# Side-chain changes in a minibinder against toxin CcdB

The target is toxin CcdB from Enterovirga rhinocerotis.

Target sequence: MRQFSVCRLKGRSGTLSGRLVVVLQHDLLSDLRTRIVAPLLSLTEADAIGRIAPEVAFGGRRYRLCLYELMTIDISSLSEPSGTVDVHDAVMRGIDQIFAGV

Starting binder sequence: SPPILRRGEVIVRQFDGGSLWVIVYKDEKGRIVLIIIILYDDDTGKRRVVATMTKDGDEITAEIFDLDDDDDPFVLDSILSLLGLLELVMSRN

The two are predicted to dock like this:
Amino acid sequence: MRQFSVCRLKGRSGTLSGRLVVVLQHDLLSDLRTRIVAPLLSLTEADAIGRIAPEVAFGGRRYRLCLYELMTIDISSLSEPSGTVDVHDAVMRGIDQIFAGV
Amino acid sequence: SPPILRRGEVIVRQFDGGSLWVIVYKDEKGRIVLIIIILYDDDTGKRRVVATMTKDGDEITAEIFDLDDDDDPFVLDSILSLLGLLELVMSRN
Repeated sequence: MRQFSVCRLKGRSGTLSGRLVVVLQHDLLSDLRTRIVAPLLSLTEADAIGRIAPEVAFGGRRYRLCLYELMTIDISSLSEPSGTVDVHDAVMRGIDQIFAGV
Repeated sequence: SPPILRRGEVIVRQFDGGSLWVIVYKDEKGRIVLIIIILYDDDTGKRRVVATMTKDGDEITAEIFDLDDDDDPFVLDSILSLLGLLELVMSRN
């Protein structure tokens, strides 16, 4: 599962089941059993907060990549990728703002 | 006297219900000098430091502490996944 893959959560309880996430984990860490991810939320579910929730187009729809809601997920709880998104620069700017405040 | 450090907090949720709290300390130029990672148990509210990351010049050092046998088997991998992301932030700092 490559960096910037779009996956769905496979939740046991169903509360988080089916939510779209983007894998942020560097490909060099692919042997770990977990991935750090951020959710894709519809534009109506997420407030526009500049660089920390950049707009992302996927599957003919627009989402916000909510970098302020990072999660670590067991890889067995992620679906096969539905595709990838070209978000490297947006992600790096967003995580810099979140952690370094720039 | 020591420089004034600015503190920021970021919460990274574990899928299984715990959370990793990232505490960031910066120098007066706004550069990150220390990151502390705290494991927060949602059920008890107890916290413990599980990792640190420091930067001295170009050298980035991470340490992981005090994981016991009863911890969630994926706790270490979650910490390592998060540290991998934080190293990128640190290296660009």

All structures and binding effects are computational predictions, with no experimental measurements behind them.

## 1. Ser78Glu and Leu88Ile

In the binder's helix, Ser78 hydrogen-bonds to target Thr34 and Thr72, and Leu88 rests against target Met92. In this binder, Ser78Glu with Leu88Ile sharply reduces predicted binding. No reliable complex emerges, possibly because glutamate is too long for serine's place.

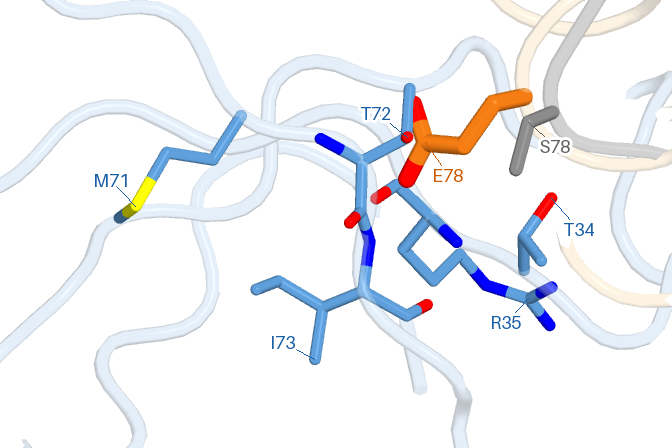
Ser78Glu on the parent pose near target Thr34 and Thr72, with the old side chain gray, the new orange and target residues blue. The close-ups each come from a single predicted structure, whose polar contacts are dashed; the text follows the consensus of the predictions, so the two can differ.

## 2. Arg13Gln and Leu86Phe

Arg13, in the binder's first strand, pairs its backbone with target Leu70 and Thr72, while helical Leu86 contacts target Phe99. Arg13Gln and Leu86Phe yield a much looser predicted binder. Its placement is uncertain. Glutamine can make the same backbone bonds, so crowding by phenylalanine is the likelier cause.

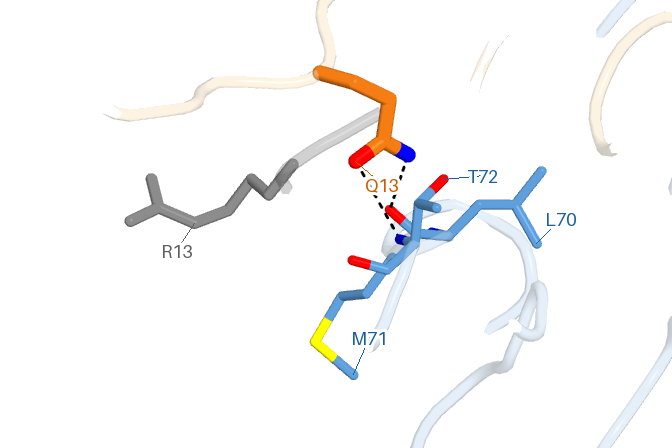
Arg13Gln with target Leu70, Met71 and Thr72.

## 3. Ile11Leu and Leu85Ile

Ile11 in the first strand grazes target Leu70, and helical Leu85 lies against target Ile36 and Ile95. Ile11Leu with Leu85Ile yields a binder expected to grip the target far less firmly than the parent sequence. The binding mode is unresolved. Both changes preserve hydrophobicity, suggesting that shape matters.

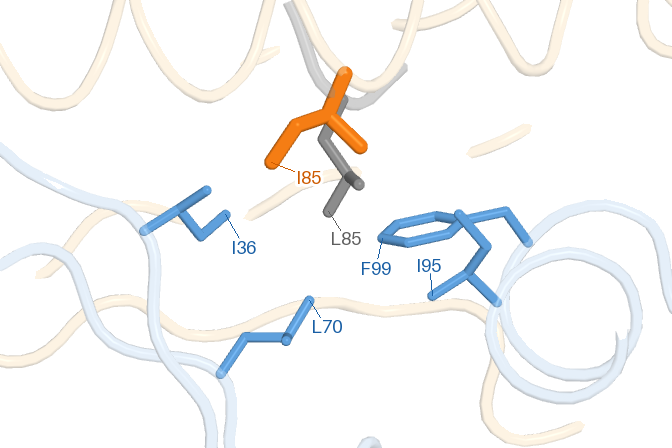
Leu85Ile on the parent pose, with target Ile36, Ile95 and Phe99.

## 4. Val22Ala and Leu86Ile

Val22, in the binder's second strand, and Leu86 both meet target Phe99. The Val22Ala/Leu86Ile mutant should bind much less avidly than the parent sequence. No dependable pose is found; shortening one side chain and rebranching the other may spoil the seat for the aromatic ring.

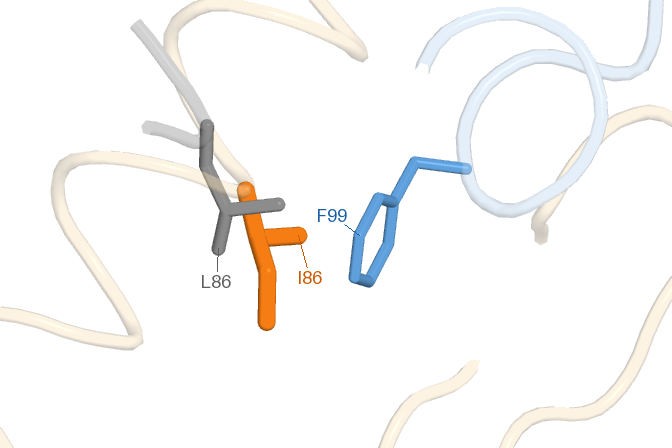
Leu86Ile beside target Phe99.

## 5. Val22Leu and Leu88Glu

These changes replace the binder's contacts with target Phe99 and Met92, respectively. Together they greatly weaken predicted binding. The model cannot place the binder with confidence. Leucine may overfill valine's space, or glutamate may be a poor partner for methionine.

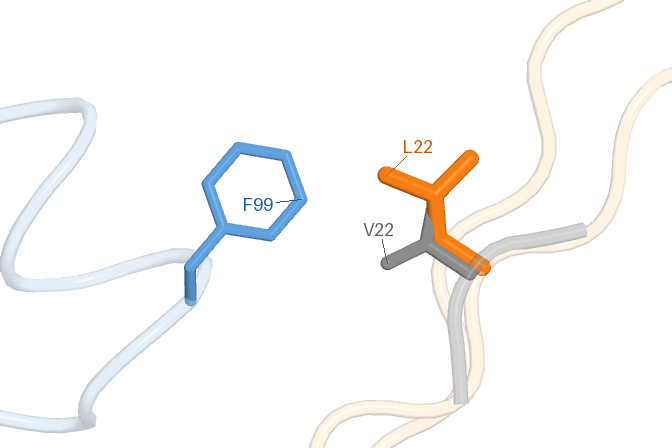
Val22Leu on the parent pose beside target Phe99.

## 6. Val22Asn and Ser78Tyr

Val22 supports target Phe99, and Ser78 sits against target Thr72. Val22Asn and Ser78Tyr, applied together, give a far looser binder in the model. No clear complex forms. A polar amide in a hydrophobic contact and a ring in a tight space are both plausible causes.

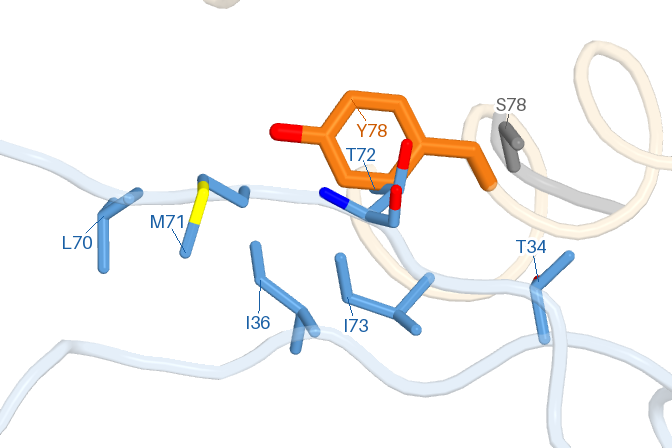
Ser78Tyr on the parent pose, with target Thr34, Ile36 and Thr72.

## 7. Leu80Tyr and Ser81Gln

Along the binder's helix, Leu80 touches target Leu32, and Ser81 hydrogen-bonds to target Gln25 and Thr34. Leu80Tyr with Ser81Gln yields a binder whose predicted grip is far weaker than the parent's. The pose is uncertain, perhaps because leucine's fit or serine's short-range bonds are disturbed.

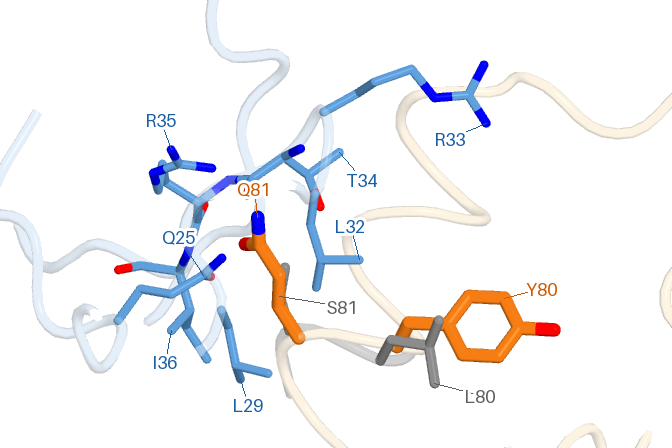
Leu80Tyr and Ser81Gln on the parent pose, near target Gln25, Leu32 and Thr34.

## 8. Lys26Glu and Pro73Ile

Lys26 in the second strand hydrogen-bonds to the backbone of target Ala100, and helical Pro73 brushes target Arg33. The Lys26Glu/Pro73Ile mutant should bind far less avidly. It has no trustworthy pose. Glutamate cannot donate lysine's hydrogen bond and may be repelled by the nearby carboxyl end of the target chain.

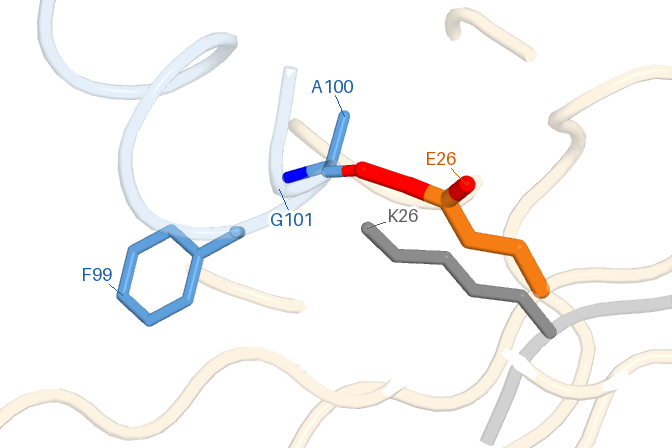
Lys26Glu with target Phe99, Ala100 and Gly101.

## 9. Val10Gln and Ser78Tyr

Val10 in the first strand covers target Ile98 and Phe99, while Ser78 bonds to target Thr34 and Thr72. In this binder, Val10Gln with Ser78Tyr severely reduces predicted binding. Docking is again ambiguous. The recurring tyrosine is suspect, although glutamine also sacrifices a hydrophobic contact.

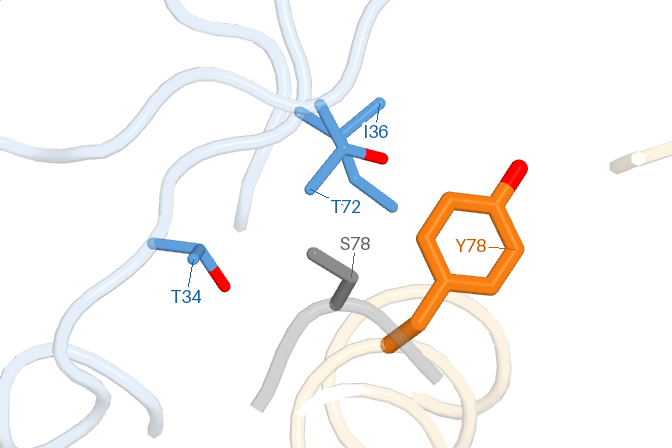
Ser78Tyr with target Thr34, Ile36 and Thr72.

## 10. Asp77Trp and Ser81Met

Helical Asp77 forms a salt bridge with target Arg33 and bonds to its backbone; Ser81 bonds to target Gln25 and Thr34. Asp77Trp and Ser81Met yield a much looser predicted binder. No convincing arrangement appears, plausibly because two large hydrophobic groups displace a polar network.

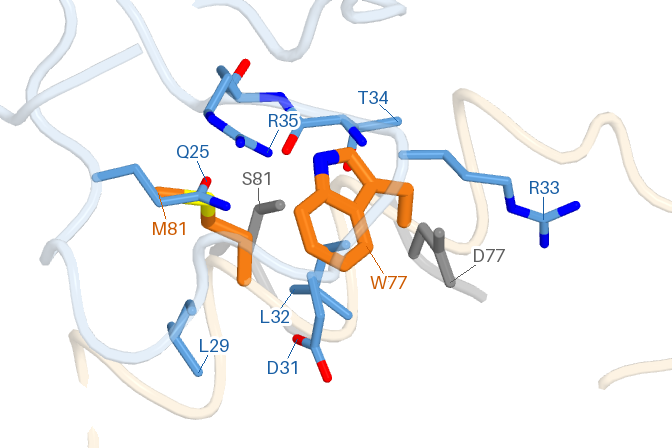
Asp77Trp and Ser81Met on the parent pose, near target Gln25, Arg33 and Thr34.

## 11. Val10Ala and Leu85Phe

Val10 contacts target Ile98 and Phe99, and Leu85 contacts target Ile36 and Ile95. Val10Ala with Leu85Phe gives a binder expected to hold the target far less firmly. Its position is undetermined. Alanine may leave a gap, while phenylalanine may not fit leucine's space.

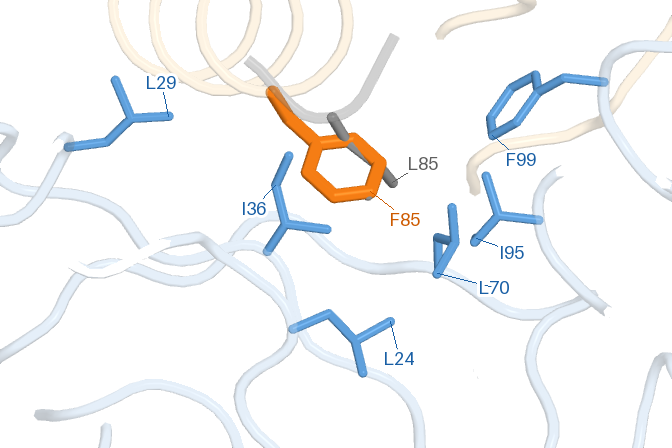
Leu85Phe among target Ile36, Leu70, Ile95 and Phe99.

## 12. Arg13Val and Val24Thr

Arg13 makes backbone bonds with target Leu70 and Thr72, and Val24 in the second strand only skims target Phe99. The Arg13Val/Val24Thr mutant should bind more avidly, and it becomes the parent sequence.

Val13 lies against target Leu70 and Met71, while Thr24 remains marginal. Binder Ile11 takes over target Ile98 and Phe99 from Val10, Glu9 reaches Phe99, and Gln14 now makes the backbone bonds. The strand appears to slip by one residue, perhaps because valine suits both a strand and this hydrophobic surface.

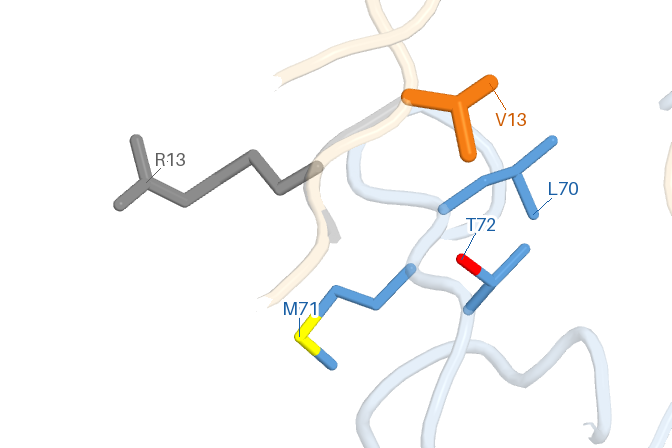
Arg13Val with target Leu70, Met71 and Thr72.

## 13. Gln14Thr and Ser78Glu

Gln14 pairs with the backbone of target Leu70 and Thr72, and Ser78 bonds to Thr72. In this binder, Gln14Thr with Ser78Glu greatly reduces predicted binding. No reliable pose remains. Threonine generally suits strands, so suspicion falls on Glu78, as in mutant 1.

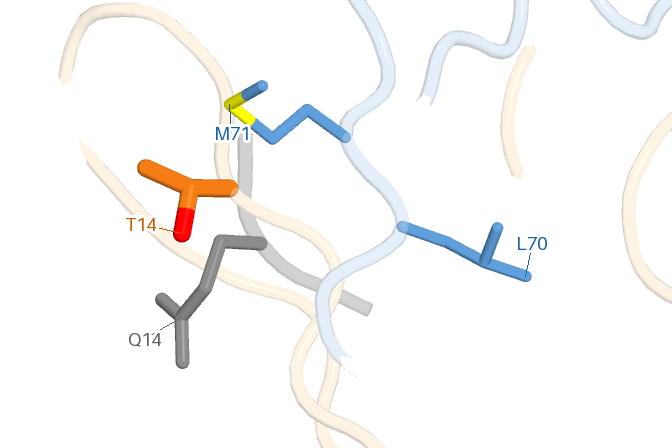
Gln14Thr with target Leu70 and Met71.

## 14. Gln14Arg and Asp27Asn

Gln14 provides the strand pairing, whereas Asp27, in a binder loop, has no lasting target contact. Gln14Arg and Asp27Asn yield a tighter predicted binder, and both are carried forward. Arg14 keeps the backbone bonds, Asn27 still makes no steady contact, and binder Lys26 stops packing against target Ala100. These contacts do not explain the gain.

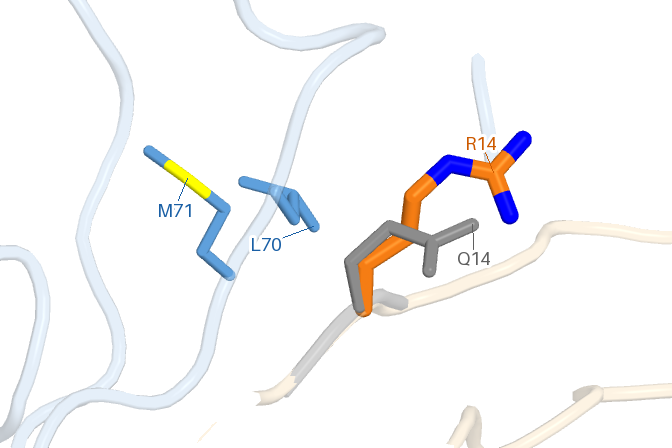
Gln14Arg with target Leu70 and Met71.

## 15. Val22Asp and Leu85Pro

Val22 touches target Phe99, and Leu85 touches target Ile95. Val22Asp with Leu85Pro yields a binder predicted to grip far less firmly than the parent sequence. The complex is poorly defined. Aspartate brings charge to a hydrophobic contact, and proline probably disrupts the helix.

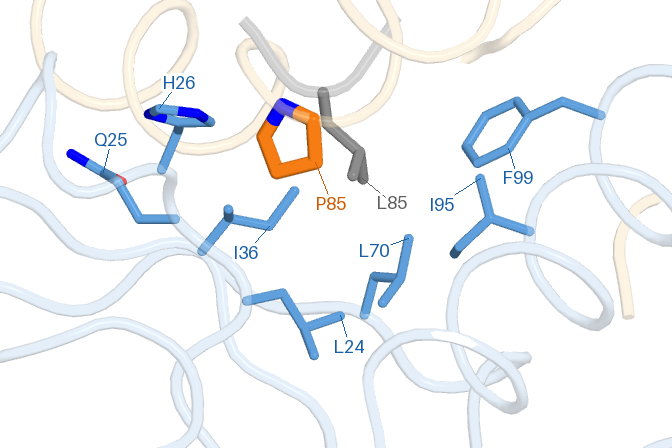
Leu85Pro on the parent pose, near target Ile36, Ile95 and Phe99.

## 16. Asp77Thr and Ser81Tyr

Asp77 contacts target Leu32, Arg33 and Thr34, and Ser81 bonds to target Gln25 and Thr34. The Asp77Thr/Ser81Tyr mutant should bind about as well as the parent sequence, which is retained.

Thr77 bonds to target Thr34 and reaches Arg35, Ile36 and Thr72, while Tyr81 meets target Leu24 and Ile36. Binder Val22 loses target Phe99, and Lys26 loses its bond to target Ala100. New packing seems to offset the losses, so bulk at position 81 cannot by itself explain mutants 7 and 10.

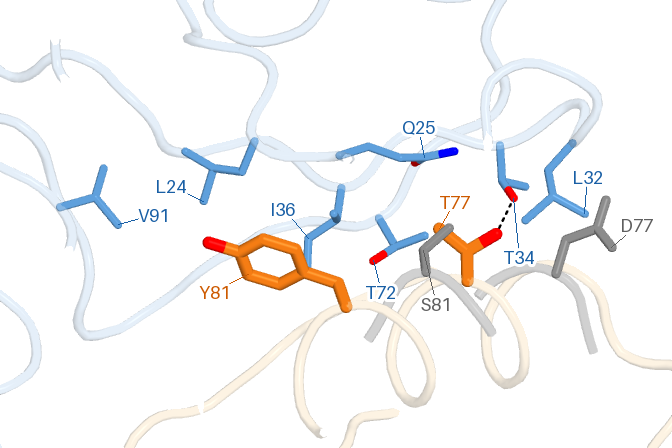
Asp77Thr and Ser81Tyr with target Leu24, Thr34, Ile36 and Thr72.

## 17. Ile11Thr and Gly84Gln

Ile11 rests on target Ile98 and Phe99, and helical Gly84 scarcely reaches target Leu29. In this binder, Ile11Thr with Gly84Gln boosts predicted binding, giving a new parent sequence.

Thr11 retains both contacts and adds a hydrogen bond to the backbone of target Ile98. Gln84 extends to target His26 and Leu29, although binder Asp77 and Ser81 each lose a bond to target Thr34. The added hydroxyl and the fuller helix surface may both contribute.

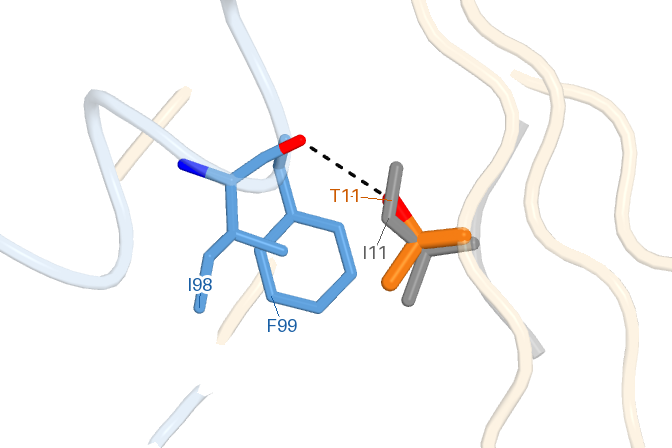
Ile11Thr with target Ile98 and Phe99.

## 18. Ile32Thr and Phe74Ile

Ile32, in a binder loop, touches target Ala100, and helical Phe74 spans target Thr34, Thr72, Ile73 and Asp74. Ile32Thr and Phe74Ile yield a looser predicted binder and are not kept.

Thr32 bonds to the backbone of target Phe99, but Ile74 reaches only target Thr34, and the salt bridge from binder Asp77 to target Arg33 disappears. Losing the ring's broad coverage probably outweighs the new bond.

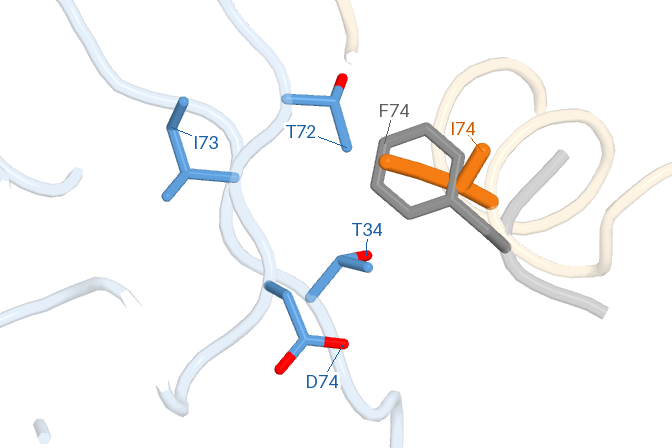
Phe74Ile with target Thr34, Thr72, Ile73 and Asp74.

## The resulting design and what the target favors

The best design is mutant 17, combining Ile11Thr, Arg13Val, Gln14Arg, Val24Thr, Asp27Asn and Gly84Gln. Its interface is confidently modelled, and it is predicted to bind far better than the starting binder.

Final binder sequence: SPPILRRGEVTVVRFDGGSLWVITYKNEKGRIVLIIIILYDDDTGKRRVVATMTKDGDEITAEIFDLDDDDDPFVLDSILSLLQLLELVMSRN

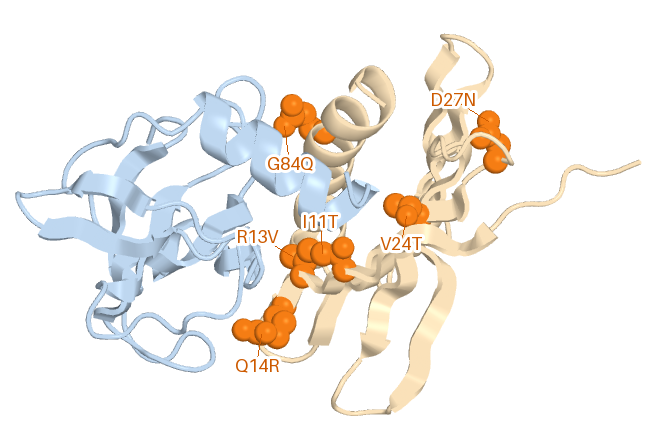
The final complex, with the target pale blue, the binder pale orange and the changed side chains as orange spheres.

Because changes came in pairs, individual preferences are inferences. The predictions favor a binder strand paired with target Leu70 and Thr72 through the backbone at position 14, with hydrophobic valine at 13 and threonine at 11 bonding to target Ile98. They favor closely fitting aliphatic residues, binder Val22, Leu85, Leu86, Leu88 and Val89, against target Ile36, Met92, Ile95 and Phe99.

The favored helix also offers a small hydroxyl at 78 for target Thr72, an aromatic ring at 74, and glutamine at 84 for target His26 and Leu29. Binder Lys26 donates a hydrogen bond to target Ala100, while Asp77 and Arg92 form salt bridges with target Arg33 and Asp96. Positions 77 and 81 accept threonine and tyrosine together, without gain.

The predictions argue against large side chains at binder position 78, an acid at 26, proline within the helix, and even conservative replacements at 22, 85 and 86.